Interviewer: The target is the epsilon chain of bacterial ATP synthase: MVTQFNFELVSPEEKLISESAFQVTIPGQEGDVGVRAGHMSLVISMRPGVVTIQREENSVAEKIFIAGGFADIGQDHVTVLAEEAIPVANLSREKLEAELRDLEDDIKMADNDADIARIQNKKALVGVMLLSLAA

The starting binder is a nanobody: QVQLVESGGGLVQPGGRLRLSCAASGFSFNFYDMQWYRQSPGTERELVAAIRGITGAADYGDSVKGRFTISRDNAKTTVYLEMNSLKPEDTATYYCSAKNFFNTYWGRGTQVTVSS

Co-folded model of the target and the binder:
Amino acid sequence: MVTQFNFELVSPEEKLISESAFQVTIPGQEGDVGVRAGHMSLVISMRPGVVTIQREENSVAEKIFIAGGFADIGQDHVTVLAEEAIPVANLSREKLEAELRDLEDDIKMADNDADIARIQNKKALVGVMLLSLAA
Amino acid sequence: QVQLVESGGGLVQPGGRLRLSCAASGFSFNFYDMQWYRQSPGTERELVAAIRGITGAADYGDSVKGRFTISRDNAKTTVYLEMNSLKPEDTATYYCSAKNFFNTYWGRGTQVTVSS
């Protein structure tokens, strides 16, 4: 009975995770994708959000926040190519809220529309990170 | 490959000046806050100055306010530390650091010695 598949999480600099998994959930642009062994082949783009990794059928899932990227899904593997990744357990609400305040100050100091848009995008990312702590 | 390469350290007399440079590569420089830290033997690493990625807003440790200036050139992916009115207690290895919520990168350091 095949219930396990190979899960890899890779950033541009390193392979962060390479382990067997029972189930993962991927934050796809068009909605979350739950994956178990035997899933159809699929390549999806990801929105900023949480990848969950349940290593065994009865285990607690680990949560990894990713800032975007792609997932390659197949019958016996899932490879997540993340632009940036951090375990949700390593996030701090206090630090995230402080960063939001600093980003609001940055908007007041910004002197062009391109920089404002970049700061707004970073604010949106920090907001999603804060939501991941509430779940 | 992420690299932070410090340069510009050396030996200088008290009251002198130096300019440190940190050339960065291998990451999205504009989205990282940059810092200078320093460490003397037997002490903990101390924050000297920090500069925000997009806006360039700067902050300084109390012991260097008014004497040191941090700046960044995003086009050259380089951060600078202009050090004026140097004192013997500024003697340390100076480290460049890049931080965001996902990563912290460190340079190898450059030695600054302030001595008669």

Where does it sit?

Designer: Its CDR2 loop lies against target helices bearing E99, D106, R118 and I119, while CDR3 reaches between the helices and the strands carrying F65 and I86. Numbering is sequential along each chain, without an antibody scheme. All structures and binding changes here are computed predictions, unconfirmed by measurement.

Interviewer: What does F to E at binder position 102 do?

Designer: F102, in CDR3, nestles among the target's F65, A67, E84, A85, I86, L125 and M129. Predicted affinity falls sharply with glutamate, and no reliable pose emerges. Burying a charge in this largely nonpolar pocket is probably costly.

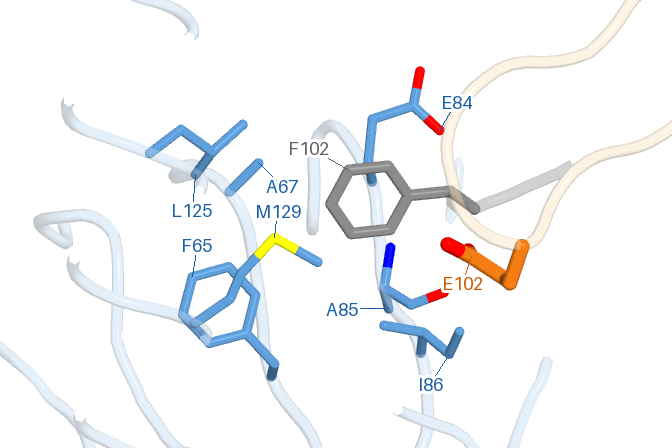
F to E at position 102, overlaid on the parent pose, with the old side chain gray, the new one orange and target residues, including F65, I86 and M129, blue. Only one of the repeated predictions is pictured each time, with dashes for its possible hydrogen bonds; the description keeps to bonds found in a majority of the models.

Interviewer: And F to L at position 102?

Designer: This replaces the ring beside target F65 and I86 with a smaller, branched hydrocarbon. It is predicted to destabilize the complex greatly. The binder cannot be placed with confidence, which suggests that being hydrophobic is not enough here.

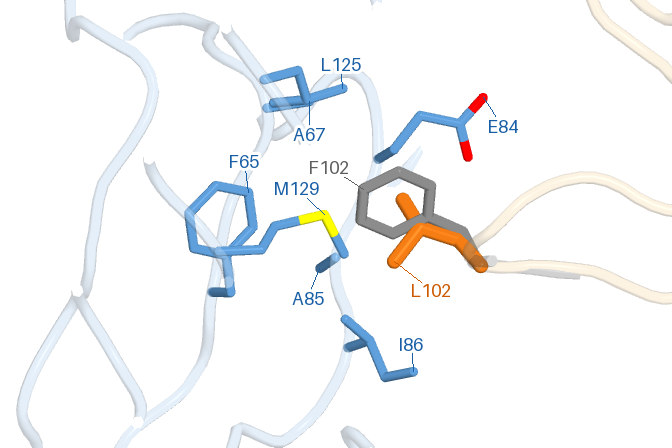
F to L at position 102, overlaid on the parent pose near target F65, I86 and L125.

Interviewer: What about F to D at position 102?

Designer: A short acid takes the ring's place near target E84 and I86. The predicted effect is strongly negative, with no dependable pose. Aspartate would likely leave the pocket underfilled and might repel E84.

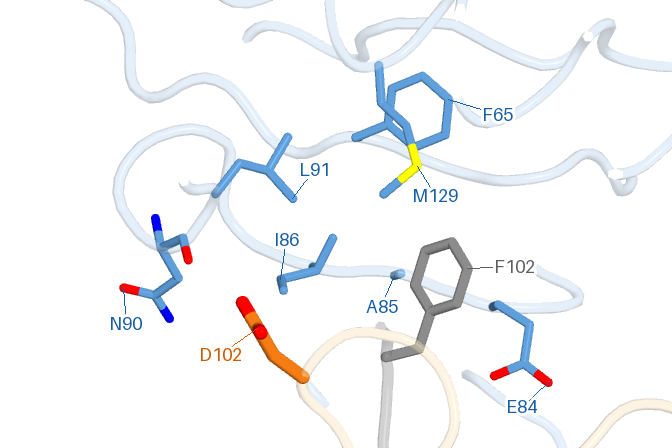
F to D at position 102, overlaid on the parent pose near target F65, E84 and I86.

Interviewer: And the opposite charge, F to R at position 102?

Designer: The ring touches acidic E84 as well as the target's nonpolar residues. Arginine is expected to reduce affinity severely. Its placement is uncertain, but any attraction to E84 apparently cannot repay the lost packing.

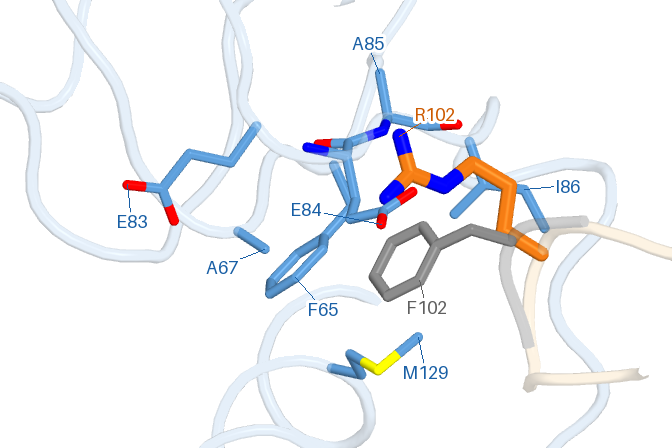
F to R at position 102, overlaid on the parent pose near target F65, E83 and E84.

Interviewer: What happens with N to D at position 30?

Designer: N30, in CDR1, has no lasting contact with the target. Predicted affinity rises, and this design becomes the parent sequence. D30 forms a salt bridge with target R118. Aspartate is about the size of asparagine, so it plausibly adds attraction without demanding more room.

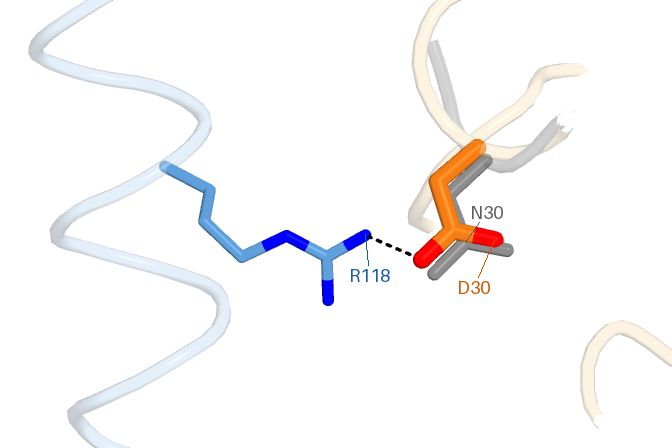
N to D at position 30, with target R118.

Interviewer: With D30 in place, what does F to L at position 102 do?

Designer: In the new parent, F102 still fills the pocket lined by target F65, I86, L125 and M129. Predicted affinity again falls steeply. This time there is a pose, in which leucine touches only I86 and M129. It seems unable to span the pocket as the flat ring does.

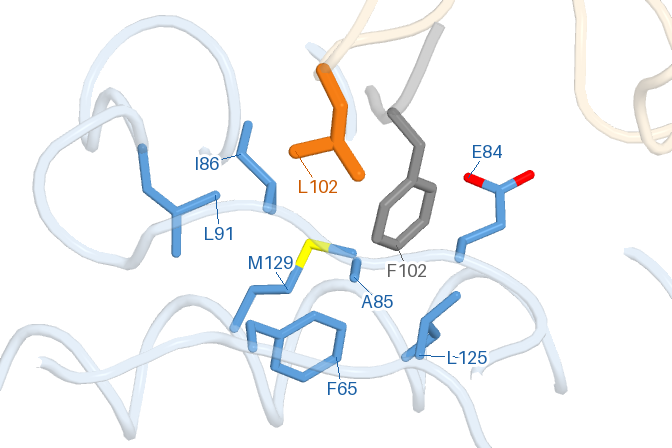
F to L at position 102, with target F65, I86, L125 and M129.

Interviewer: How about T to Y at position 55?

Designer: T55, in CDR2, hydrogen-bonds to target D106 and rests against it and M109. The mutation is predicted to destabilize the complex. Tyrosine extends to target A110 and D115 and hydrogen-bonds to D111 and D115, while binder R52 gains a salt bridge to target D102. However, the hydrogen bond to D106 disappears, and binder A57 leaves M109. The bulky ring may shift the loop, though the contacts alone do not settle why the trade is unfavorable.

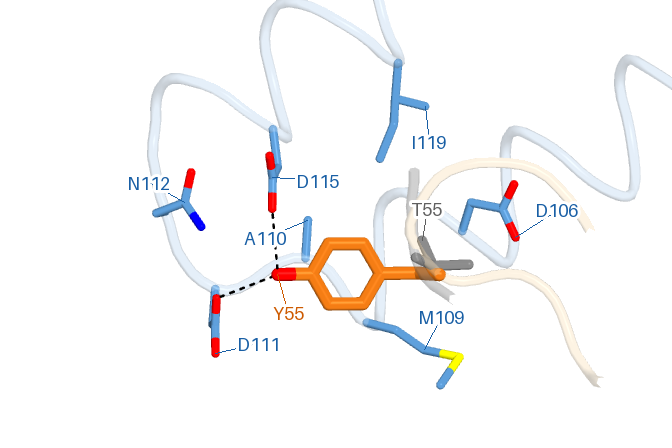
T to Y at position 55, with target D106, M109, D111 and D115.

Interviewer: What comes of R to N at position 52?

Designer: R52, in CDR2, makes salt bridges with target E99 and D106, while lying near the like-charged K122. The predicted effect is heavily negative, and no convincing pose is found. Asparagine, being short and neutral, presumably cannot link those acids.

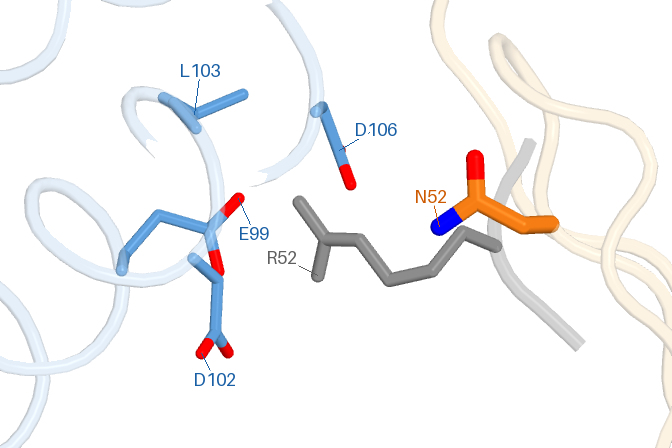
R to N at position 52, with target E99, D102 and D106.

Interviewer: And T to R at position 55?

Designer: The threonine again starts against target M109, hydrogen-bonded to D106. Predicted affinity is essentially unchanged, so the parent sequence keeps T55. Arginine touches both residues and forms a salt bridge with D106. Binder F31 and R52 gain packing against target L125 and D106 respectively, but binder A57 loses M109. The gains and losses may simply cancel.

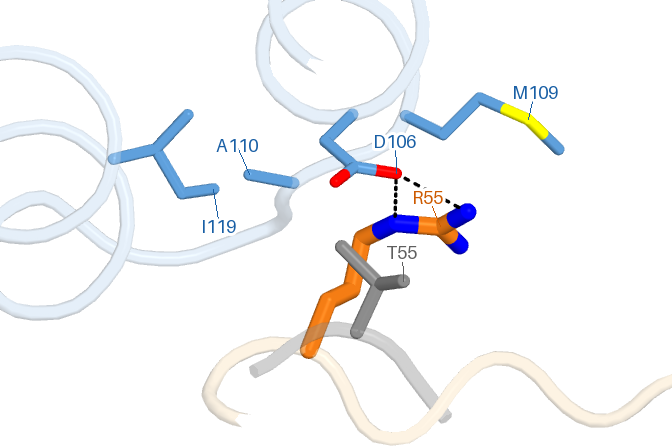
T to R at position 55, with target D106 and M109.

Interviewer: What does I to L at position 54 do?

Designer: I54, in CDR2, leans on D115, R118 and I119 along a target helix. Leucine is expected to reduce affinity. It keeps R118 and I119 but loses D115, although binder R52 picks up a salt bridge to target D102. Since the two side chains are isomers, the position of the branch probably matters.

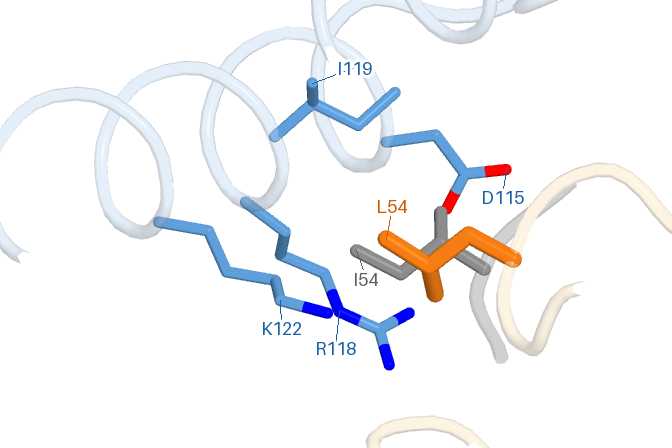
I to L at position 54, with target D115, R118 and I119.

Interviewer: What about F to G at position 101?

Designer: F101, in CDR3, lies across target K95, L96, E99 and M129. Predicted affinity falls. Glycine only grazes K95 and L96, binder F102 loses touch with target F65 and A67, and binder T55 loses its hydrogen bond to target D106. Removing the side chain may both cost packing and loosen the loop that seats F102.

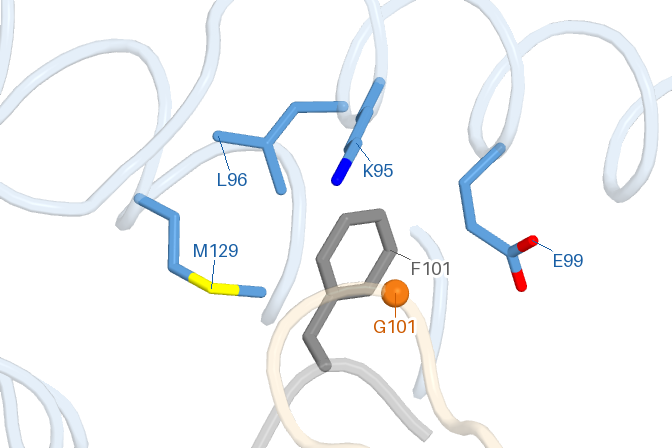
F to G at position 101, with target K95, L96, E99 and M129.

Interviewer: How does F to K at position 102 fare?

Designer: A flexible, positively charged chain replaces the ring between target F65, I86 and M129. This is predicted to destabilize the complex severely, leaving no trustworthy pose. The pocket probably offers little compensation for stripping water from lysine's charge.

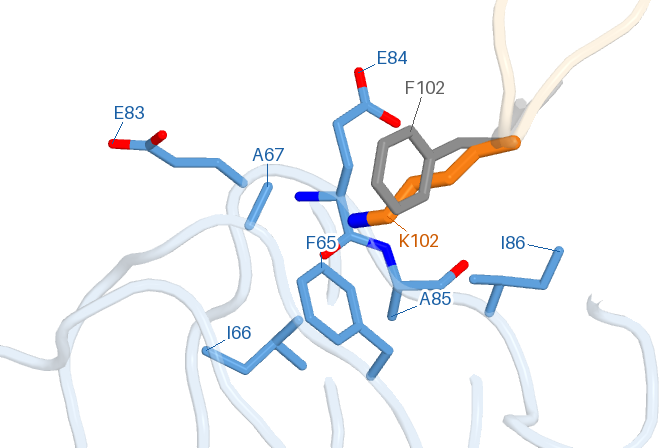
F to K at position 102, overlaid on the parent pose near target F65, E84 and I86.

Interviewer: And R to G at position 52?

Designer: This removes the side chain that pairs with target E99 and D106. Predicted affinity falls a long way, and the binding geometry is unresolved. As with asparagine, losing the salt bridges is the likeliest cause.

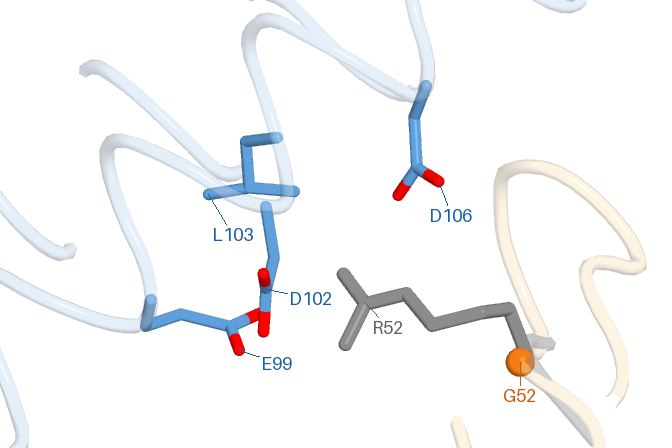
R to G at position 52, overlaid on the parent pose near target E99, D102 and D106.

Interviewer: What follows from I to Q at position 54?

Designer: A polar amide goes where isoleucine meets target D115, R118 and I119. It is expected to reduce affinity greatly, and there is no reliable pose to inspect. Despite the charged neighbors, this spot seems to suit a compact hydrophobic group against I119.

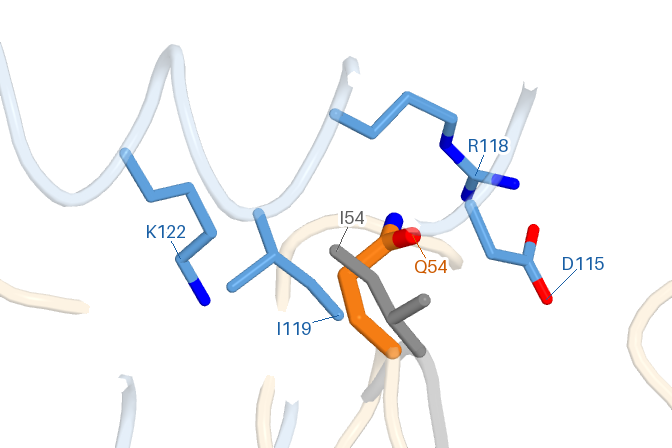
I to Q at position 54, overlaid on the parent pose near target D115, R118 and I119.

Interviewer: And F to V at position 101?

Designer: A small branched side chain replaces the ring on target K95, L96, E99 and M129. The mutation is predicted to stabilize the complex and joins the parent sequence. Valine gives up K95 but retains the rest. The contacts do not explain the gain. Perhaps valine fits more easily than phenylalanine while restraining the backbone as glycine cannot.

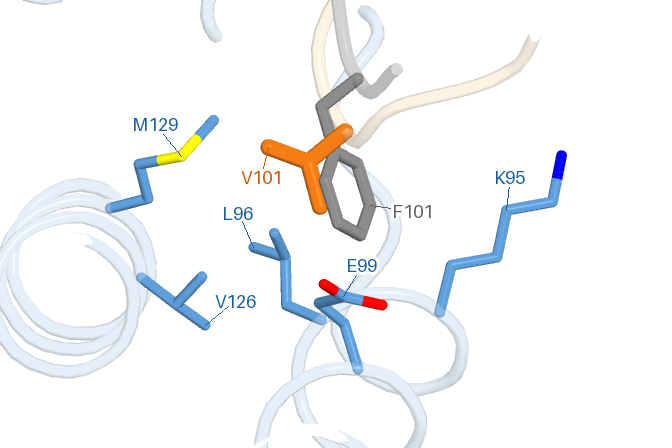
F to V at position 101, with target L96, E99 and M129.

Interviewer: Which design is best overall?

Designer: The one combining N to D at position 30 with F to V at position 101: QVQLVESGGGLVQPGGRLRLSCAASGFSFDFYDMQWYRQSPGTERELVAAIRGITGAADYGDSVKGRFTISRDNAKTTVYLEMNSLKPEDTATYYCSAKNVFNTYWGRGTQVTVSS

Its predicted affinity is far above that of the starting design, though the modelled interface is only moderately confident.

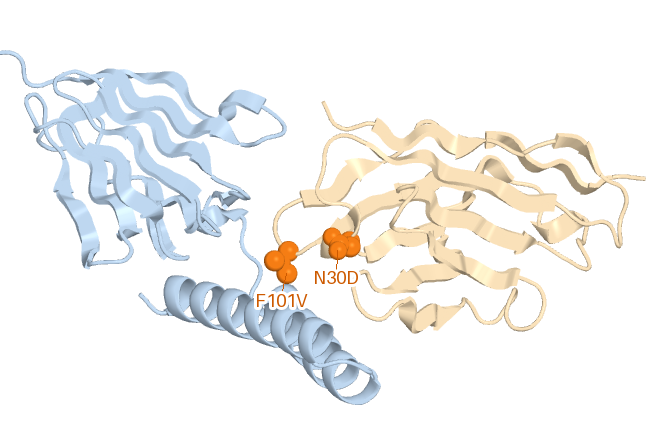
The whole final complex, with the target pale blue, the binder pale orange and the changed side chains, D30 and V101, as orange spheres.

Interviewer: So what does this target want from a binder?

Designer: The predictions favor an interface built on F102, R52 and I54: an aromatic ring in the target pocket around F65, I86 and M129, a long positive side chain facing target E99, D102 and D106, and isoleucine's particular shape against target I119. They also favor an acid at binder position 30 opposite target R118, and a compact hydrophobic residue at 101. Position 55 accepts threonine or arginine.

They argue against charges or leucine at 102, short neutral residues at 52, leucine or glutamine at 54, tyrosine at 55 and glycine at 101.